# Designing a nanobody against a muconolactone isomerase domain

The target is a muconolactone isomerase domain-containing protein from Actinomycetes.

Target sequence: MPTFMVIATFDPETDLPQMKSVIAEEVAQVKVLQGEGRLTSLHISSARGTVFLGILAEDAAEAQATVQTLPMAKWWAIDVYPTDQPPA

Starting nanobody, numbered sequentially along the chain: QVKLEESGGGSVQTGGSLRLTCAASGRTDSIIAMGWFRQAPGKEREFVSGIIVIYLATGYADSVKGRFTISRDNAKNTVDLQMNSLKPEDTAIYYCAASTNIRRAFAREAINYWGQGTQVTVSS

Modelled complex:
Amino acid sequence: MPTFMVIATFDPETDLPQMKSVIAEEVAQVKVLQGEGRLTSLHISSARGTVFLGILAEDAAEAQATVQTLPMAKWWAIDVYPTDQPPA
Amino acid sequence: QVKLEESGGGSVQTGGSLRLTCAASGRTDSIIAMGWFRQAPGKEREFVSGIIVIYLATGYADSVKGRFTISRDNAKNTVDLQMNSLKPEDTAIYYCAASTNIRRAFAREAINYWGQGTQVTVSS
Repeated sequence: MPTFMVIATFDPETDLPQMKSVIAEEVAQVKVLQGEGRLTSLHISSARGTVFLGILAEDAAEAQATVQTLPMAKWWAIDVYPTDQPPA
Repeated sequence: QVKLEESGGGSVQTGGSLRLTCAASGRTDSIIAMGWFRQAPGKEREFVSGIIVIYLATGYADSVKGRFTISRDNAKNTVDLQMNSLKPEDTAIYYCAASTNIRRAFAREAINYWGQGTQVTVSS
């Protein structure tokens, strides 16, 4: 199953109180996706307001749908990058 | 409308430790990041460390990585900076900072609220 790199950038007009109100649900969903093996990495660039997610999925549409189960995704511009595994 | 109050500053010898605390009060609902900047005499205020509410991600200036640890108590709206292995170069006024800028959380010019500052002095 391929890995996708998903780049999620916060809208500069994000409703911050509303976004903060979903943090507990966001953390819970992250743990669900990690436990299912679908979320393989999670990094944040606070300098750019950007979240980087490694997603195992059958295709790019499934990768995007997986990320959109995260409550914070409503405030993201989402770009999905298919990736290739370099040789070991 | 947001008040930041620092505590825990003081004087120590090289190799010593200090713990700074910042308490936020007032209208904190739009704050998405809190952290610490410092200002040595004759220098500009520089980023030291910060924590963002999104997954509680932390950041550190290269000069303090491995020696300083930032932590947050969400119940008390406090942020602590544990400073270990202190050096004379760490001598500065340390300022608590809070940001409402999701795209540039720890850019100095994007900080919305500053504390009054607490002096940290590290002697040789």

Every structure and binding outcome here comes from prediction, with nothing measured experimentally.

## The CDR3 tip

R103S is predicted to be strongly deleterious. The binder's Arg103 lies against target Thr9 and Pro12 and hydrogen-bonds to the backbone of target Phe10. Serine only grazes this surface, probably lacking the reach to replace those interactions.

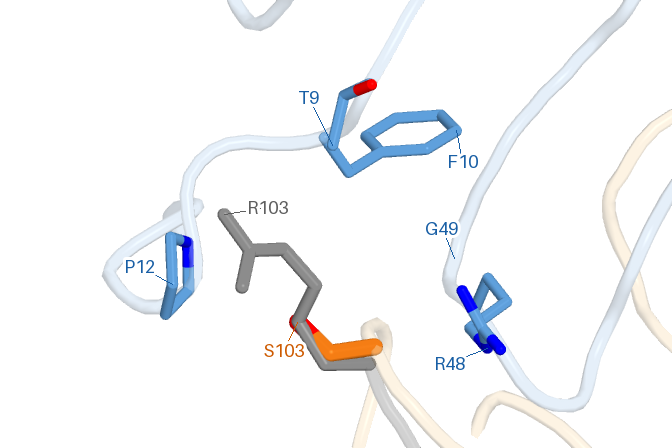
R103S near target Thr9, Phe10 and Pro12, with the old side chain gray, the new one orange and target residues blue. Only one of the repeated predictions is pictured each time, with dashes for its possible hydrogen bonds; the text follows the consensus of the predictions, so the two can differ.

Next door, I102L is also predicted to be strongly deleterious. The binder's Ile102 rests against target Phe10 and Leu16, whereas the mutant cannot be placed reliably. Leucine is equally hydrophobic but branches farther from the backbone, so shape may matter here.

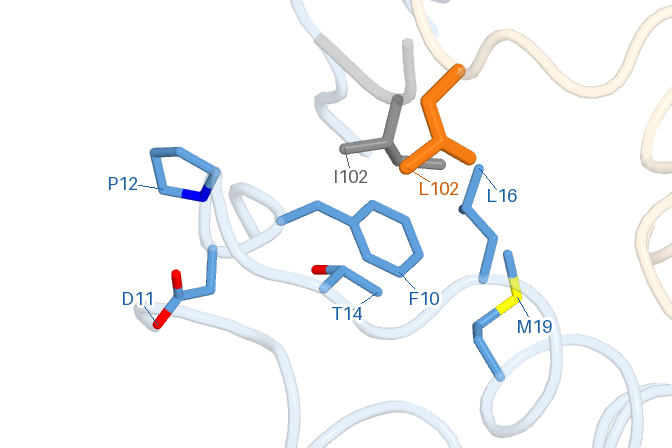
I102L with target Phe10, Pro12, Leu16 and Met19.

## CDR2 and the neighboring loops

The CDR2 mutation I52S is predicted to be beneficial, and this mutant becomes the reference. Both side chains only brush target Ser46. Elsewhere, binder Ala105 gains contact with that serine, while binder Ile32 loses contact with target Lys20. A smaller residue may let the loops settle differently, though the contacts give no clear explanation.

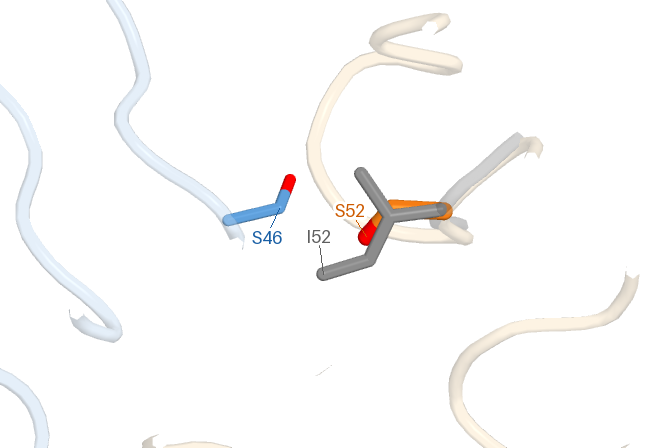
I52S beside target Ser46.

For D29W/V53R/A57L, the predicted effect is strongly deleterious. In the reference, binder Asp29 in CDR1 meets target Pro17 and Lys20, Val53 meets target Lys20 and Ile23, and Ala57 meets target Ile44. The mutant has no dependable binding geometry. Added bulk or a positive charge near the lysine could be responsible, but the mutations cannot be separated.

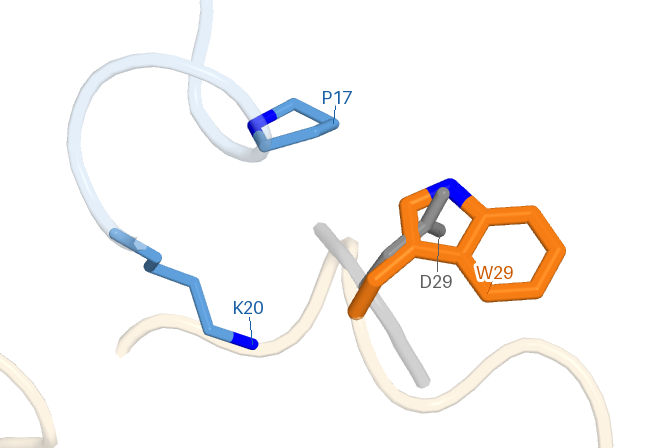
D29W, overlaid on the earlier design's pose, with target Pro17 and Lys20.

D29E/S52G/Y55F is predicted to be strongly deleterious. Binder positions 29 and 52 keep their contacts, so the clearest change is at 55. Tyrosine there hydrogen-bonds to target Glu26 and lies against target Val30, Leu42, Ile44 and Val51. Phenylalanine, lacking the hydroxyl, retains only Ile44. That bond plausibly positions the ring, and new CDR3 backbone hydrogen bonds do not make up for the combined losses.

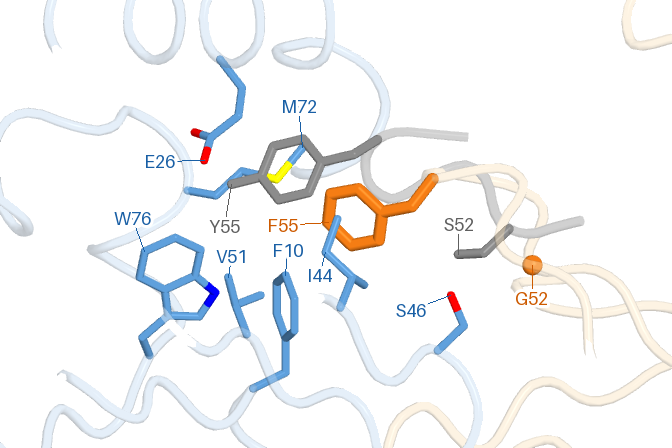
Y55F and S52G with target Glu26, Ile44, Ser46 and Val51.

The combination S30D/I31P/I54M is predicted to be strongly deleterious. Binder residue 30 trades contact with target Leu16 for a backbone hydrogen bond to target Lys20, a bond that Pro31 keeps and binder Thr28 loses. Met54 still touches target Phe10 but exchanges target Met19 and Met72 for Ile44 and Ser46. Rearrangement of either CDR1 or CDR2 could explain the cost.

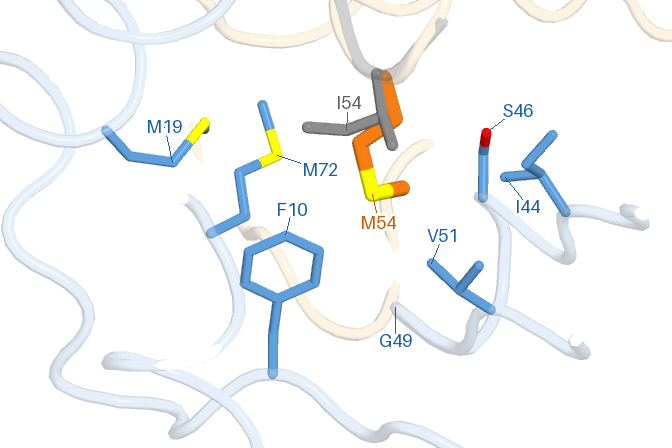
I54M among target Phe10, Met19, Ile44, Ser46 and Met72.

I54L/T100V/A105G is predicted to be deleterious. Binder Leu54 keeps target Phe10 and Met19 but swaps Met72 for Ile44, and position 100 still only skims target Leu16. Gly105 preserves the backbone hydrogen bond to target Ser46 without alanine's close fit against it. The lost methyl group or altered branching at 54 may contribute.

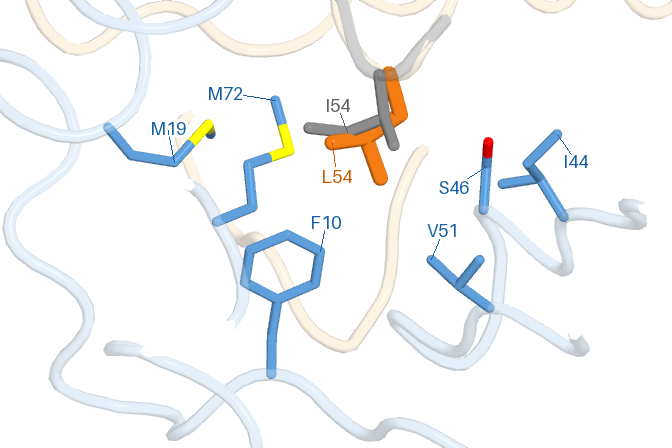
I54L among target Phe10, Met19, Ile44 and Met72.

## CDR1 and the surface from Lys20 to Ile44

D29N/S30D/A105N is predicted to be deleterious. Binder Asn29 keeps aspartate's contacts but removes a negative charge near target Lys20, and Asp30 largely gives up target Leu16. Asn105 hydrogen-bonds to the backbone of target Ser46, while binder Arg103 gains backbone bonds to target Arg48 and Gly49. Extra hydrogen bonds thus need not improve a design.

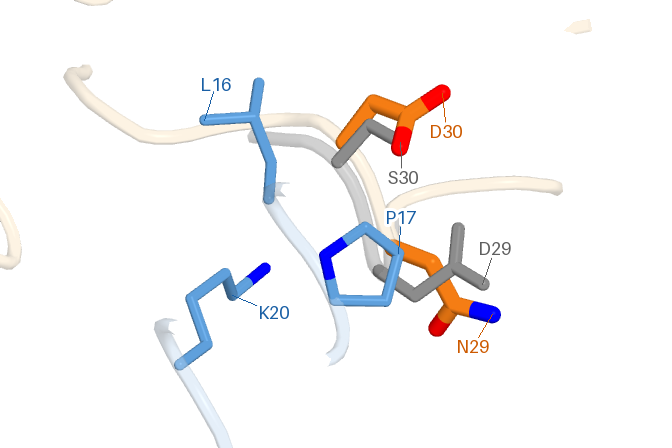
D29N and S30D near target Leu16, Pro17 and Lys20.

On its own, I31V is predicted to be neutral, and the reference stays unchanged. Both binder residues hydrogen-bond to target Lys20 through the backbone, which probably explains why trimming the side chain matters little.

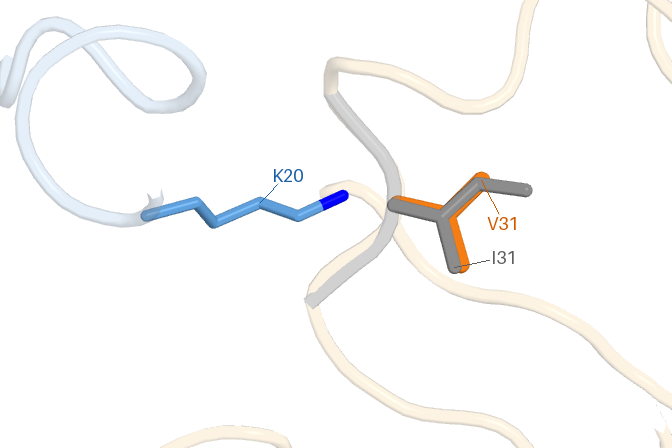
I31V beside target Lys20.

The predicted effect of D29E/A57K/I102L is strongly deleterious. The reference engages target Pro17 and Lys20 through Asp29, target Ile44 through Ala57, and target Phe10, Pro12 and Leu16 through Ile102. No reliable complex emerges for the mutant. I102L had this effect alone, so little can be concluded about its companions.

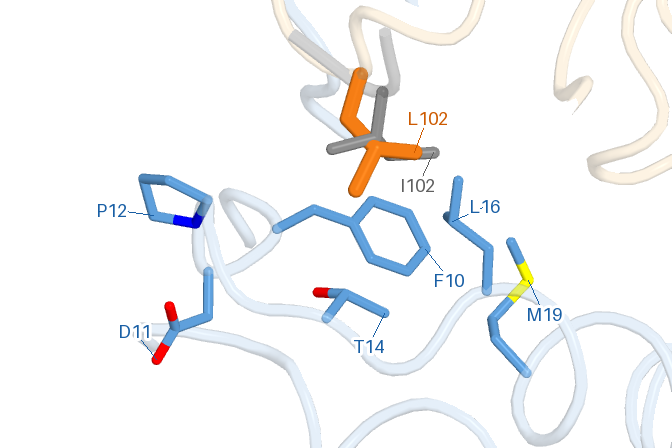
I102L with target Phe10, Pro12, Leu16 and Met19.

A57W is predicted to be strongly deleterious. The binder's small alanine sits against target Ile44, whereas tryptophan meets target Ser46 instead. Binder Val53 also loses target Ile23, and binder Tyr55 loses target Val30 and Leu42. The large ring appears to push CDR2 out of place.

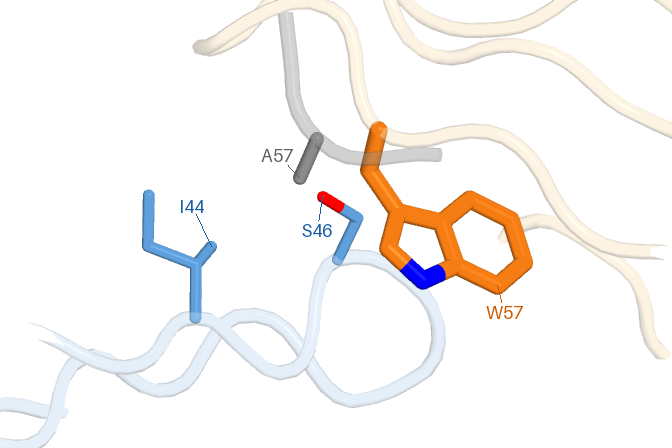
A57W near target Ile44 and Ser46.

I31L/S52G/V53A is likewise predicted to be strongly deleterious. Binder Leu31 keeps the backbone bond, but Gly52 drifts from target Ser46 and Ala53 hardly reaches target Lys20 and Ile23. Binder Ile54 shifts from target Met19 to Ile44. Shrinking adjacent residues may leave CDR2 poorly supported.

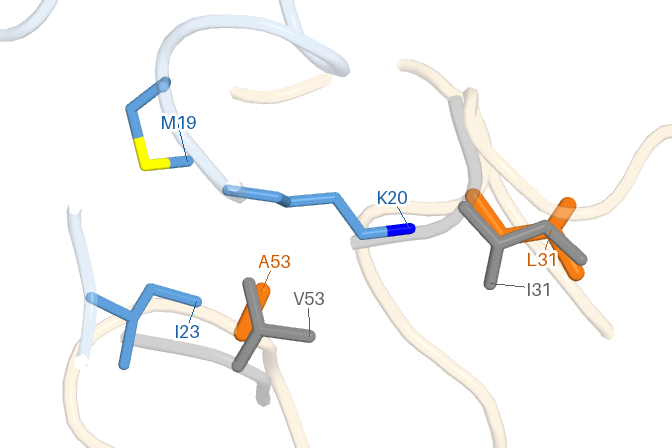
V53A and I31L near target Met19, Lys20 and Ile23.

I31V/V53D/I54V is predicted to be beneficial, and all three mutations enter the reference. Binder Asp53 replaces valine's contacts with target Lys20 and Ile23 by a salt bridge to the lysine. Val54 keeps target Phe10 while releasing Met19 and Met72, and Val31 retains its backbone bond. Binder Ile32 regains target Lys20, and binder Arg103 adds contact with target Phe10 and a bond to the backbone of target Arg48. The charge pair is an attractive explanation, but it is not tested alone.

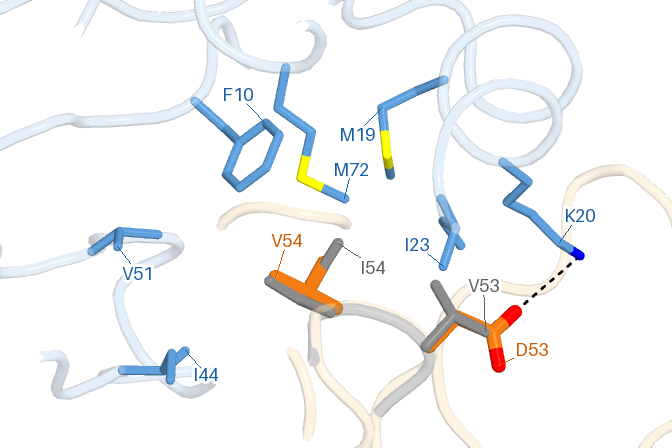
I54V and V53D with target Phe10, Met19, Lys20 and Ile23.

## CDR3 and the edges of the interface

D29E/R103Y/A105Y is predicted to be deleterious. Binder Glu29 preserves aspartate's contacts. Tyr103 still hydrogen-bonds to the backbone of target Phe10, but loses arginine's contact with target Thr9 and its bond to target Arg48. Tyr105 lacks alanine's backbone bond to target Ser46, and binder Ala57 leaves target Ile44. Rigid rings may fit this region less well.

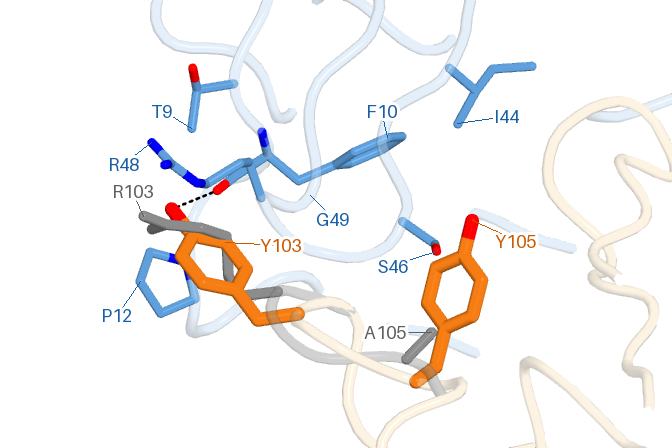
R103Y and A105Y near target Thr9, Phe10, Pro12, Ser46 and Arg48.

L56G/F106Y/N112A is predicted to be beneficial and becomes the reference. Binder Tyr106 lies against target Ser46 as phenylalanine did, and positions 56 and 112 make no consistent target contact before or after. Binder Arg103 even loses its bond to target Arg48. The contacts do not explain the gain, which might reflect loop conformation.

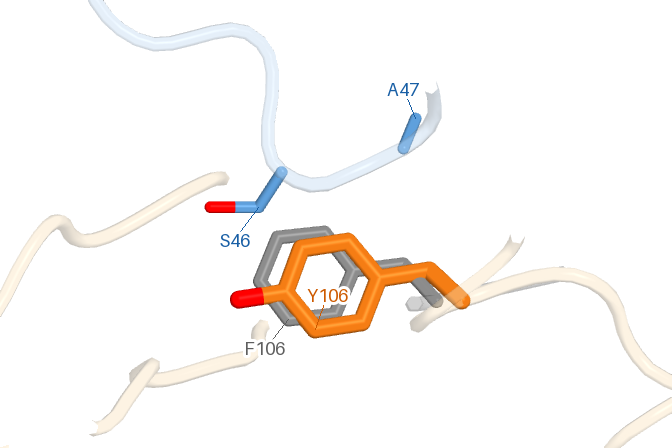
F106Y beside target Ser46 and Ala47.

The prediction for T28Q/S30R/T100R is neutral, so the reference stands. Binder Gln28 keeps the backbone bond to target Lys20, Arg30 turns a glancing contact with target Pro17 into a closer one, and position 100 still only brushes target Leu16. Binder Asp29 loses its bond to Lys20. These peripheral positions seem to accommodate long polar side chains.

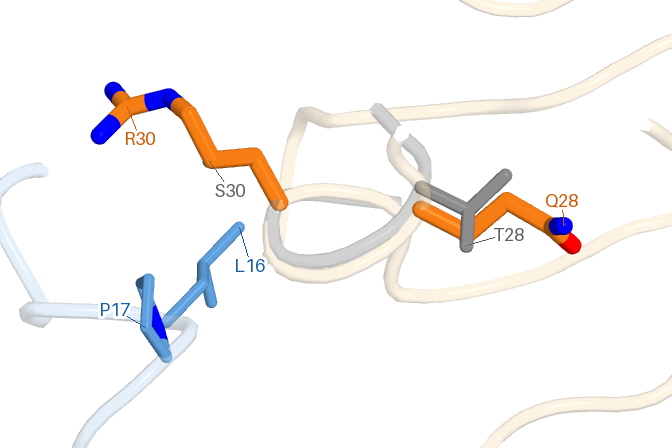
S30R and T28Q near target Leu16 and Pro17.

In this reference, I102L is predicted to be deleterious. The binder's leucine keeps isoleucine's contacts with target Phe10 and Leu16, and adds Thr14, Met19 and a backbone bond to Gly49. However, binder Asp29 loses its bond to target Lys20, and binder Ile32 loses target Met19. Leucine may gain locally at CDR1's expense.

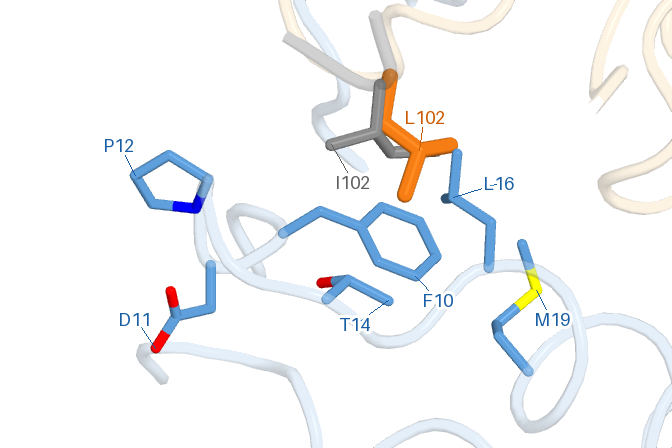
I102L with target Phe10, Thr14, Leu16 and Met19.

## The complete interface

The best design carries I31V/I52S/V53D/I54V/L56G/F106Y/N112A. It is predicted to be a large improvement on the start, with a confidently modelled interface.

Final sequence: QVKLEESGGGSVQTGGSLRLTCAASGRTDSVIAMGWFRQAPGKEREFVSGISDVYGATGYADSVKGRFTISRDNAKNTVDLQMNSLKPEDTAIYYCAASTNIRRAYAREAIAYWGQGTQVTVSS

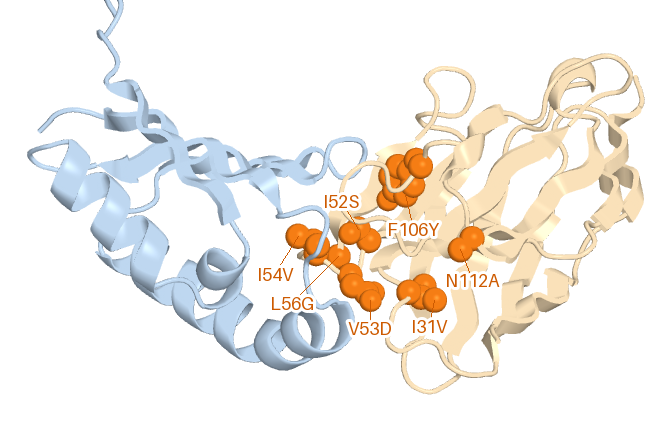
The final complex, with the target pale blue, the binder pale orange and side chains that differ from the start as orange spheres.

The predictions favor a binder that surrounds target Lys20 with backbone hydrogen bonds from positions 28, 29 and 31 and an acidic side chain at 53. Nearby hydrophobic surface suits β-branched residues: binder Ile32 against target Leu16 and Met19, Val54 against target Phe10, and Ile102 against target Phe10 and Leu16.

They also favor tyrosine at binder position 55, with its hydroxyl bonded to target Glu26 and its ring among target Val30, Leu42, Ile44 and Val51. Arginine at 103 provides the reach for target Thr9, Phe10 and Pro12, and an aromatic residue at 106 covers target Ser46. Small side chains suit 52 and 57, serine and alanine respectively.

The clearest changes to avoid are a short side chain at 103, leucine at 102 and bulk at 57. Phenylalanine at 55, glycine at 52 and replacements for Asp29 or Ala105 also look unfavorable, although they appear only alongside other mutations.